# Reading a nanobody interface, one question at a time

What does the binder cover? The target is a DUF1540 domain-containing protein from bacteria, and the sequence below may be one domain of it. The binder is a nanobody, a single antibody domain, which lies against a patch of the target's loops where acidic side chains, a few lysines, glycines and small greasy residues sit close together. Everything said here about structure and binding comes from computer prediction; nothing has been measured.

Target: MSELTCGVSNCTYNKDCCCCKGDIMVGGKHACDCDNTCCESFHKRSGDSFTSAVSHPSKTISIDCEAVKCVYNSDYRCHADHVDIKGGNAGTSMETLCATFKEK
Starting binder: QVQLQESGGGLVQPGGSLRLSCAASGTIFLEYRTGWYRQAPGKERELVASIKRDGSIKYAESVEGRFTISRDNVKNTLYLQMNSLKPEDTAMYYCRDLLRDSWGQGTQVTVSS

Here is the predicted structure of the unmutated complex.
């Protein structure tokens, strides 16, 4: 489990810079830097009538990660103490990135 | 301190051209994904063009073929060349450094006859 700060404020799962989804997938199978990573779990917020139980924001989250060249990746899981996701105003997941990525 | 500063906006007739610049200062180097966003009144801020560290470029569908993004790493400056401007391009244009989540103050582009 890692602490997460999510700057993607227009994601439906974002509340107070935390993620309410419980787990996320970071993409970037061939990434050699943060530019080629993304949060694949991103879903753009589009309505105001949603009242369901996305109500458990947590500072810690389980992070699956395809970016195998990252020093924090072990067996497709992130083991960083803190992960920072960037890309507010994103239209798609490809406009986000994992700012914590560090190449081996 | 202002670390990103846009310039080059203005009033232009349809079919005209403008070149926007974004100068980075302080400890910001335009090394990673940077880009231009725009926001028209009553609309969400949207991506116009971005350029990655490896030089790969993405354009919004509405501007592809008309706008060109470029970056000068020596001058630490990001550019947007806007050709064949249309009234729907009217917006406040912002540059952004994605990694640092940094925005400029914006430069207004108005396309009207």
């Amino acid at each position: 489990m890692s602490e997460l700060t999510c700057g993607v404020s227009n994601c439906t799962y974002n509340k107070d810079c935390c993620c309410c989804k419980g787990d996320i997938m970071v993409g970037g199978k061939h990434a050699c830097d943060c530019d080629n990573t993304c949060c694949e779990s991103f879903h753009k917020r589009s309505g105001d009538s949603f009242t369901s139980a996305v109500s458990h924001p947590s500072k810690t989250i389980s992070i699956d990660c395809e970016a195998v060249k990252c020093v924090y990746n072990s067996d497709y899981r992130c083991h960083a103490d803190h992960v920072d996701i960037k890309g507010g105003n994103a239209g798609t997941s490809m406009e986000t990135l994992c700012a914590t990525f560090k190449e081996k | 301190q202002v670390q990103l500063q846009e310039s080059g906006g203005g009033l232009v007739q349809p079919g005209g051209s403008l070149r926007l610049s974004c100068a980075a200062s302080g400890t910001i180097f335009l090394e990673y994904r940077t880009g231009w966003y725009r926001q028209a009144p009553g609309k969400e801020r949207e991506l116009v063009a971005s350029i990655k560290r490896d030089g790969s470029i993405k354009y919004a569908e509405s501007v592809e073929g008309r706008f060109t993004i470029s970056r000068d790493n020596v001058k630490n400056t990001l550019y947007l060349q806007m050709n064949s401007l249309k009234p729907e391009d009217t917006a406040m244009y912002y540059c952004r450094d994605l990694l640092r989540d940094s925005w400029g103050q914006g430069t207004q582009v108005t396309v009207s006859s």

Numbering simply counts along each chain, with no antibody scheme applied. In the starting model, the binder's first two binding loops (CDR1 and CDR2) meet target residues Cys34 to Asn36, and the third (CDR3) reaches Lys86, Gly88, Leu97 and Ala99. From the framework, binder Glu44 forms a salt bridge with target Lys44, and binder Leu47 packs against target Glu95. Each round alters the incumbent, the best design so far, and a variant replaces it only if it is predicted to bind better.

## 1. Positions 52 and 98

Does the variant with threonine in place of Lys52 and valine in place of Leu98 enhance binding of the binder to the target? In CDR2, Lys52 hydrogen-bonds to target Asn36; in CDR3, Leu98 packs against target Leu97.

Result: No, it is predicted to reduce binding, and the starting design remains the incumbent. Neither new side chain is placed reliably. Both are smaller than what they replace, so lost reach is a plausible reason, but the two effects cannot be separated.

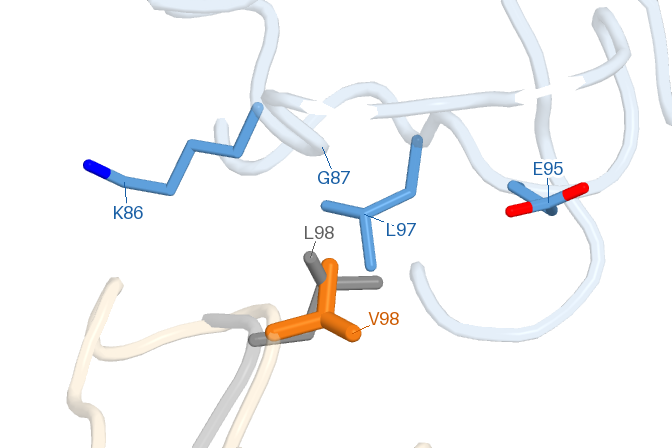
Valine in place of Leu98, with the old side chain in gray, the new one in orange and target residues Lys86, Gly87, Glu95 and Leu97 in blue. Each close-up shows one of several predicted models, with close polar atoms joined by dashes; some don't hold up in repeat predictions, and the text doesn't count them.

## 2. Positions 33 and 54

Would glycine in place of Arg33 and tyrosine in place of Asp54 hurt how this binder sticks to the target? Arg33, in CDR1, is busy: its backbone hydrogen-bonds to target Asp35, and its side chain bonds to the backbone of Asp35 and Met94 and packs on Asp35 and Leu97. Asp54, in CDR2, only brushes target Asn36.

Result: Yes, it's predicted to hurt, and badly; the incumbent stays. The model gives no dependable position for either newcomer. Glycine has no side chain with which to replace arginine's contacts, which may explain much of the loss, though Tyr54 could contribute.

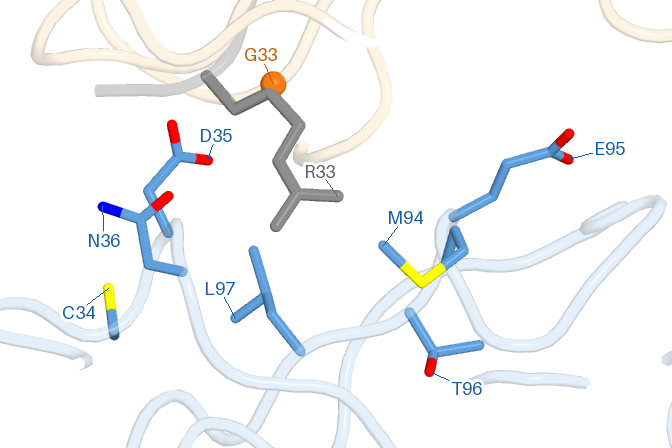
Glycine in place of Arg33, near target residues Cys34, Asp35, Asn36, Met94, Glu95, Thr96 and Leu97.

## 3. Positions 98 and 101

Would the variant with glutamine in place of Leu98 and asparagine in place of Asp101 bind the target less well than the incumbent? Both sit in CDR3, where Leu98 packs on target Leu97 and Asp101 lies against target Lys86.

Result: Yes, much less well, by prediction, so the incumbent is unchanged. Neither replacement settles into a trustworthy pose. The pair trades a greasy side chain for a polar one beside a leucine, and a negative charge for a neutral group beside a lysine; either could be costly.

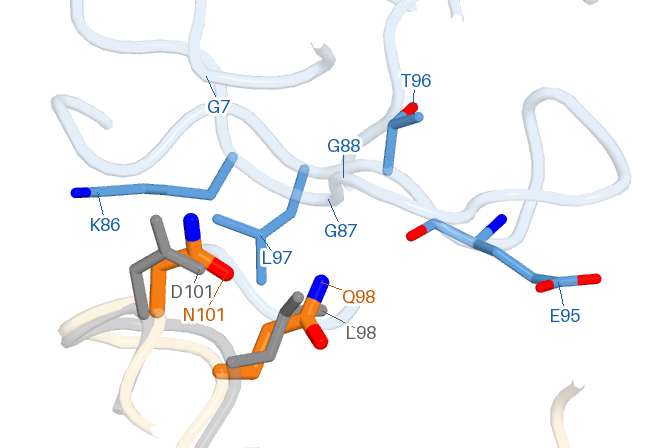
Glutamine in place of Leu98 and asparagine in place of Asp101, laid onto the earlier design's pose, with target residues Gly7, Lys86, Gly87, Gly88, Glu95, Thr96 and Leu97.

## 4. Position 33

Would valine in place of Arg33 strengthen how the binder grips the target? This single change again removes the arginine that bonds to target Asp35 and Met94 and packs on Asp35 and Leu97.

Result: No, it is expected to weaken the grip severely, and the incumbent holds. Val33 has no reliable placement. With nothing else altered, the loss belongs to this position: valine is greasy but carries neither the charge nor the hydrogen-bonding groups of arginine.

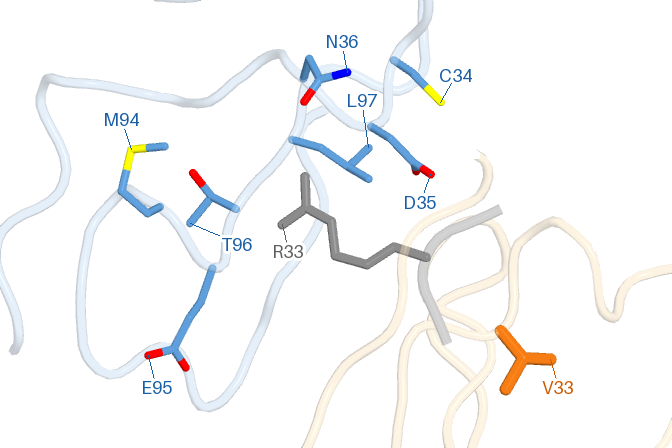
Valine in place of Arg33, laid onto the earlier design's pose, near target residues Cys34, Asp35, Asn36, Met94, Glu95, Thr96 and Leu97.

## 5. Positions 53 and 98

Do lysine in place of Arg53 and tryptophan in place of Leu98 hurt the binder's binding? Arg53, in CDR2, contributes a backbone hydrogen bond to target Asp35, while Leu98 packs on target Leu97.

Result: No, they are predicted to help, and this variant becomes the incumbent. Lys53 keeps the same backbone bond. Trp98 still packs on Leu97 and adds a side-chain bond to the backbone of target Glu95. Nearby, binder Tyr37 now reaches target Asn89 and Glu95, and binder Trp103 packs on Asn89, while binder Leu99 loses Cys34. Tryptophan's larger aromatic surface may be the source of the gain, but this round does not isolate it.

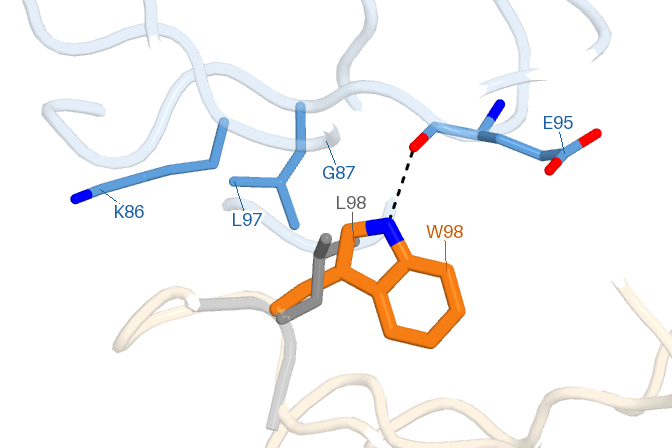
Tryptophan in place of Leu98, near target residues Lys86, Gly87, Glu95 and Leu97.

## 6. Positions 33 and 96

How do serine in place of Arg33 and asparagine in place of Arg96 look for binding? In the new incumbent, the Arg33 side chain also bonds to the backbone of target Thr96. Arg96, in CDR3, packs on target Gly87 and bonds to the backbone of Gly88.

Result: Poor; binding is predicted to deteriorate greatly, and the incumbent stays. Neither new residue is confidently positioned. Both changes swap a long, positively charged side chain for a short neutral one, so the shared loss of charge and reach is a likely cause, without showing which matters more.

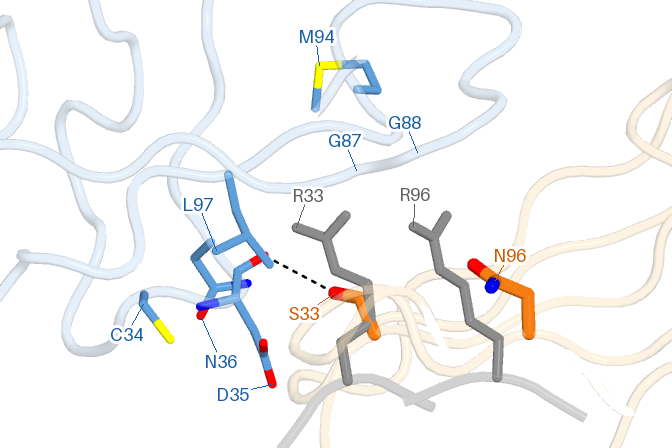
Serine in place of Arg33 and asparagine in place of Arg96, near target residues Cys34, Asp35, Asn36, Gly87, Gly88, Met94 and Leu97.

## 7. Position 96

Does the variant with lysine in place of Arg96 enhance binding of the binder to the target? The arginine packs on target Gly87 and bonds to the backbone of Gly88.

Result: Yes, it is predicted to enhance binding, and it is carried forward as the incumbent. Lys96 itself only grazes the two glycines, and Arg33 gives up its bond to Thr96. Binder Asp101, however, gains side-chain bonds to the backbone of both Gly87 and Gly88. The benefit may therefore come through this neighbour rather than from the lysine's own contacts.

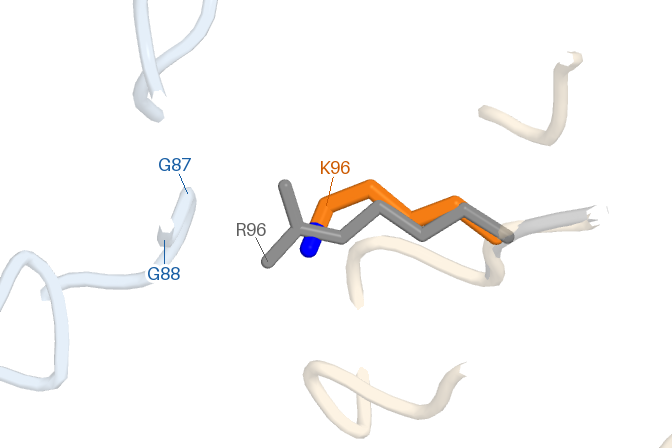
Lysine in place of Arg96, near target residues Gly87 and Gly88.

## 8. Positions 32 and 101

Would histidine in place of Tyr32 and serine in place of Asp101 hurt how this binder sticks to the target? Tyr32, in CDR1, packs on target Asp33, Cys34 and Asp35. Asp101 packs on Lys86 and bonds to the backbone of Gly87 and Gly88.

Result: Yes, the predicted harm is large, and the incumbent is kept. The model is unsure where either new side chain goes. Serine has no negative charge to offer Lys86, a plausible reason, but the histidine is not cleared by this round.

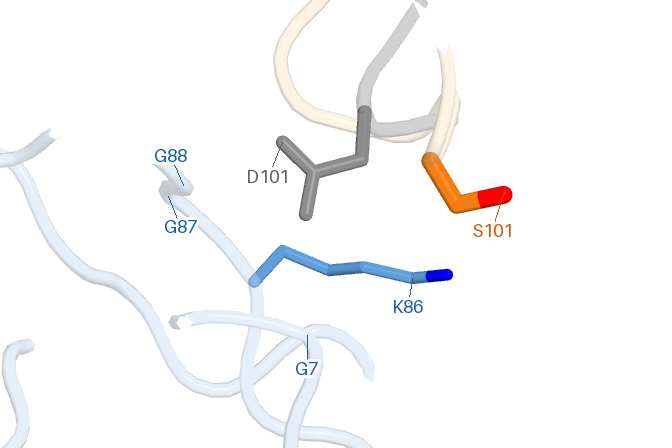
Serine in place of Asp101, near target residues Gly7, Lys86, Gly87 and Gly88.

## 9. Positions 32 and 33

Would the variant with tryptophan in place of Tyr32 and glutamine in place of Arg33 bind the target less well than the incumbent? Tyr32 covers target Asp33, Cys34 and Asp35; Arg33 still bonds to Asp35 and Met94, and now packs on Asp35 alone.

Result: Yes, far less well, according to the prediction, and the incumbent survives. No firm pose emerges for either residue. Glutamine can form hydrogen bonds but lacks arginine's positive charge, which may matter beside Asp35; the bulkier Trp32 may also play a part.

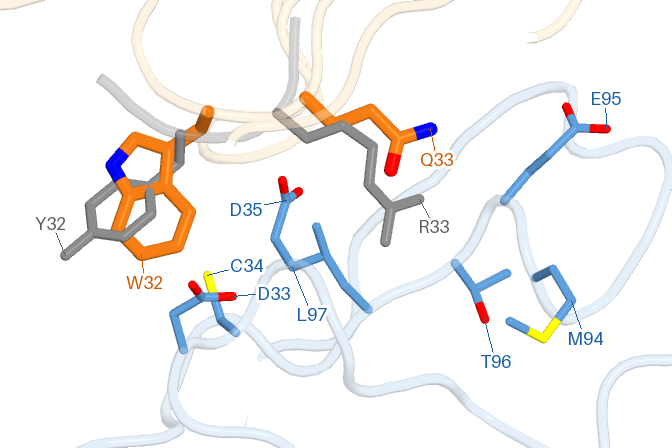
Tryptophan in place of Tyr32 and glutamine in place of Arg33, near target residues Asp33, Cys34, Asp35, Met94, Glu95, Thr96 and Leu97.

## 10. Positions 32 and 33

Would glutamate in place of Tyr32 and leucine in place of Arg33 strengthen how the binder grips the target? The same two residues are replaced, with the same contacts at stake.

Result: No, the grip is predicted to weaken greatly, and the incumbent stands. Both replacements lack a dependable placement. Glutamate brings negative charge towards target Asp33 and Asp35, while leucine removes positive charge, so the pair probably makes the electrostatics worse.

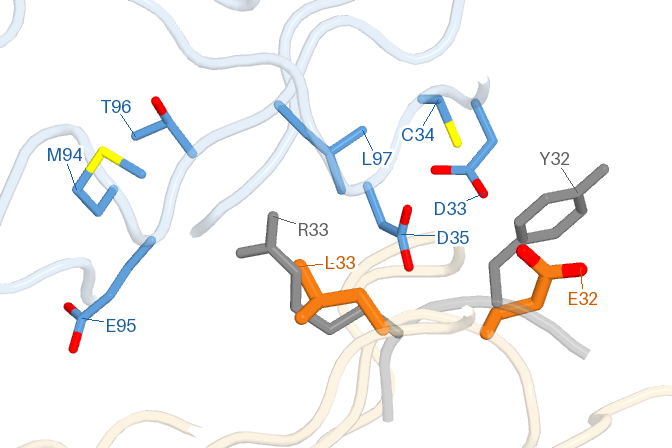
Glutamate in place of Tyr32 and leucine in place of Arg33, near target residues Asp33, Cys34, Asp35, Met94, Glu95, Thr96 and Leu97.

## 11. Positions 32 and 101

Do histidine in place of Tyr32 and glutamate in place of Asp101 hurt the binder's binding? Tyr32 packs on target Asp33, Cys34 and Asp35; Asp101 packs on Lys86 and bonds to the backbone of Gly87 and Gly88.

Result: No, they are predicted to help, and the variant becomes the incumbent. His32 keeps Cys34 and Asp35 but lets go of Asp33. Glu101 retains all of the aspartate's contacts and also packs on Gly87, while binder Asp54 gains a hydrogen bond to target Asn36. Glutamate keeps the negative charge near Lys86 on a longer side chain, which may help. Set against round 8, which has the same histidine, the result favors glutamate over serine at position 101.

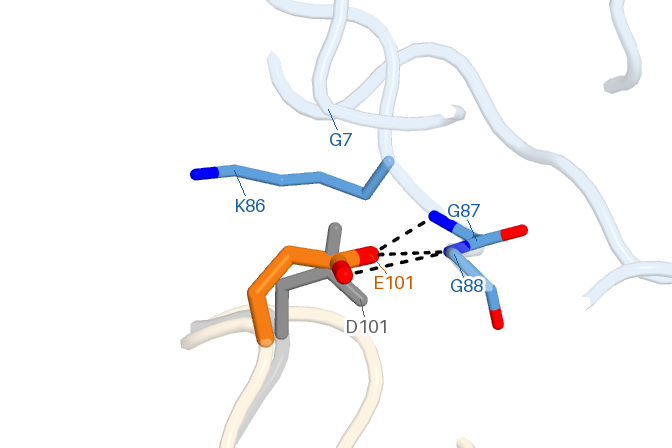
Glutamate in place of Asp101, near target residues Gly7, Lys86, Gly87 and Gly88.

## 12. Position 33

How does tryptophan in place of Arg33 look for binding? The arginine's backbone bonds to target Asp35, and its side chain bonds to the backbone of Asp35 and Met94 and packs on Asp35.

Result: Poor; a large loss of binding is predicted, and the incumbent stays. Trp33 finds no reliable pose. As a lone change, it suggests that size and aromaticity do not make up for the missing positive charge.

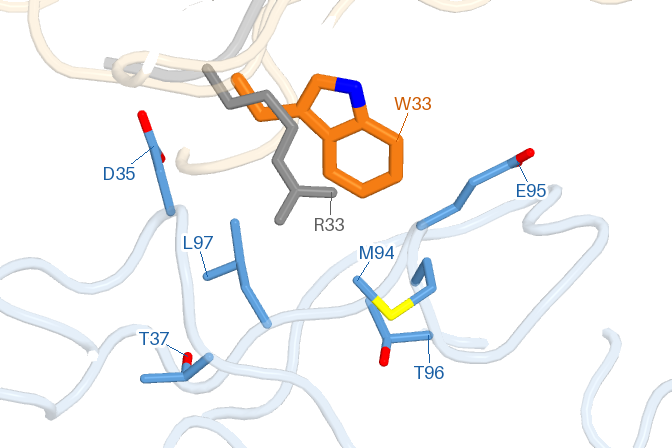
Tryptophan in place of Arg33, near target residues Asp35, Thr37, Met94, Glu95, Thr96 and Leu97.

## 13. Positions 32 and 54

Does the variant with tyrosine in place of His32 and serine in place of Asp54 enhance binding of the binder to the target? His32 packs on target Cys34 and Asp35, and Asp54 hydrogen-bonds to Asn36.

Result: No, it is predicted to reduce binding sharply, and the incumbent is retained. Tyr32 recovers its contact with Asp33, yet Ser54 keeps no steady hold on the target. The lost bond to Asn36 may contribute, but the contacts do not fully explain so large a drop.

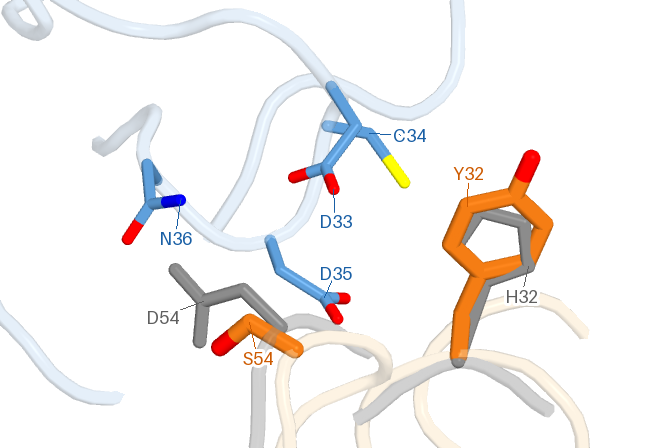
Tyrosine in place of His32 and serine in place of Asp54, near target residues Asp33, Cys34, Asp35 and Asn36.

## 14. Positions 32 and 33

Would arginine in place of His32 and aspartate in place of Arg33 hurt how this binder sticks to the target? His32 rests on target Cys34 and Asp35, next to Arg33 with its bonds to Asp35 and Met94.

Result: Yes, it's predicted to hurt a great deal, so the incumbent remains. Neither side chain is placed with confidence. The pair still includes one arginine, but at position 32, and Asp33 puts a negative charge where target Asp35 is already negative, a likely source of repulsion.

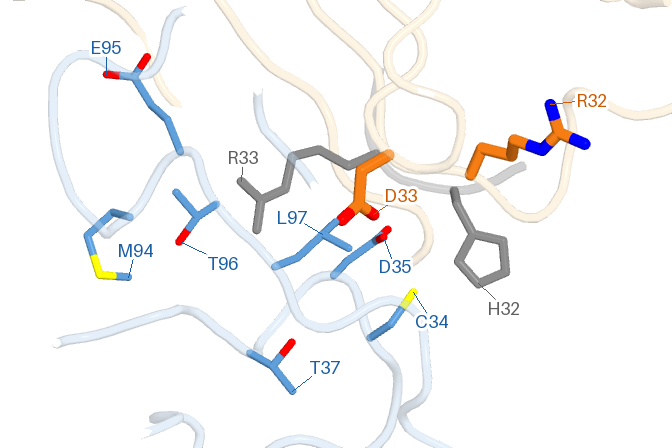
Arginine in place of His32 and aspartate in place of Arg33, laid onto the earlier design's pose, near target residues Cys34, Asp35, Thr37, Met94, Glu95, Thr96 and Leu97.

## 15. Positions 98 and 101

Would the variant with lysine in place of Trp98 and aspartate in place of Glu101 bind the target less well than the incumbent? Trp98 packs on target Leu97 and bonds to the backbone of Glu95; Glu101 packs on Lys86 and Gly87 and bonds to the backbone of Gly87 and Gly88.

Result: Yes, much less well in the prediction, and the incumbent is untouched. Both new residues lack a settled position. Lysine gives up the aromatic surface beside Leu97, which may be the heavier loss, since Asp101 serves in earlier incumbents; the round itself cannot confirm this.

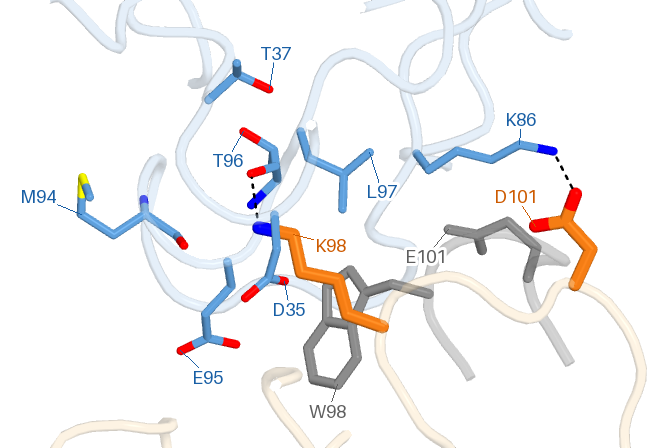
Lysine in place of Trp98 and aspartate in place of Glu101, near target residues Asp35, Thr37, Lys86, Met94, Glu95, Thr96 and Leu97.

## 16. Positions 52 and 101

Would arginine in place of Lys52 and glutamine in place of Glu101 strengthen how the binder grips the target? Lys52 packs on target Asp35 and hydrogen-bonds to Asn36, while Glu101 holds Lys86, Gly87 and Gly88.

Result: No, the grip is predicted to weaken markedly, and the incumbent holds its place. Neither replacement has a trustworthy pose. Arginine preserves the positive charge at 52, whereas glutamine discards the negative charge at 101, so the latter is the more obvious suspect, though not a proven one.

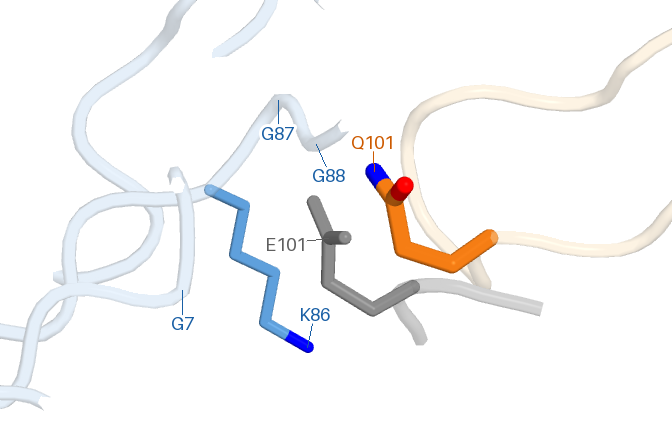
Glutamine in place of Glu101, near target residues Gly7, Lys86, Gly87 and Gly88.

## 17. Position 98

Does leucine in place of Trp98 hurt the binder's binding? The tryptophan packs on target Leu97 and bonds to the backbone of Glu95.

Result: Yes, it is predicted to hurt binding severely, and the incumbent stays. Leu98 packs on Gly87 and Leu97 but loses the bond to Glu95. Binder Tyr37 also loses Asn89 and Glu95, while Lys96 exchanges its packing on Gly87 for a bond to the backbone of Gly88. As the only change, this points to tryptophan itself: leucine is smaller and has no aromatic ring or hydrogen-bonding group.

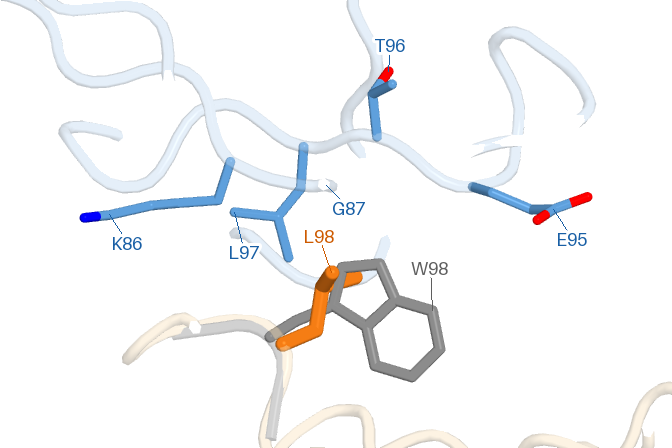
Leucine in place of Trp98, near target residues Lys86, Gly87, Glu95, Thr96 and Leu97.

## Which design stands at the end?

The last incumbent is the variant from round 11. It differs from the start by His32, Lys53, Lys96, Trp98 and Glu101, and is predicted to bind far better than the starting design.

Final binder: QVQLQESGGGLVQPGGSLRLSCAASGTIFLEHRTGWYRQAPGKERELVASIKKDGSIKYAESVEGRFTISRDNVKNTLYLQMNSLKPEDTAMYYCKDWLRESWGQGTQVTVSS

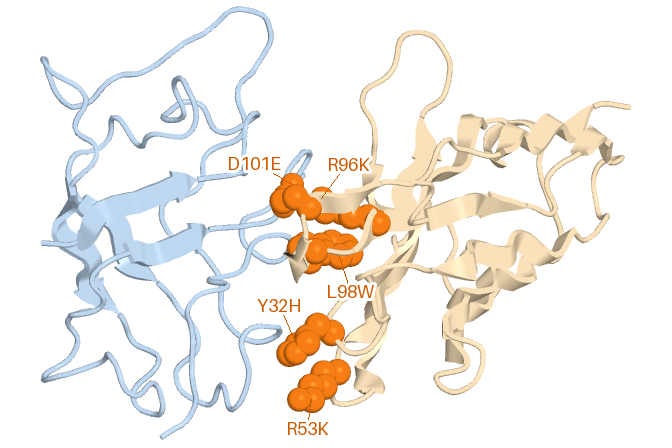
The whole final complex, with the target in pale blue, the binder in pale orange and the side chains that differ from the start as orange spheres.

## What does this target want from a binder?

Above all, the predictions favor arginine at position 33, beside target Asp35 and Met94. Valine and tryptophan each fail there alone, and glycine, serine, glutamine, leucine and aspartate fail in company. Lysine is untried, so whether positive charge alone would suffice is open.

At position 98, they favor a large aromatic side chain against target Leu97. Tryptophan clearly outranks leucine in the final setting; valine, glutamine and lysine also do poorly, though always alongside another change.

At position 101, an acid suits the neighbourhood of target Lys86 and its glycines. Glutamate looks best, and the neutral serine, asparagine and glutamine are best avoided, with the caution that each is tested in a pair. At position 96, lysine is favored over arginine, perhaps because of what it allows residue 101 to do.

Elsewhere the evidence is softer. Position 32 accepts histidine or tyrosine in successful designs, and no round compares them alone. Keeping Lys52 and Asp54 near target Asn36 seems prudent, since every variant that changes either one loses, but always with a second change present. Lys53 works through its backbone, so its side chain's value remains unclear. Framework residues Glu44 and Leu47 touch the target but are never varied, so their importance is untested.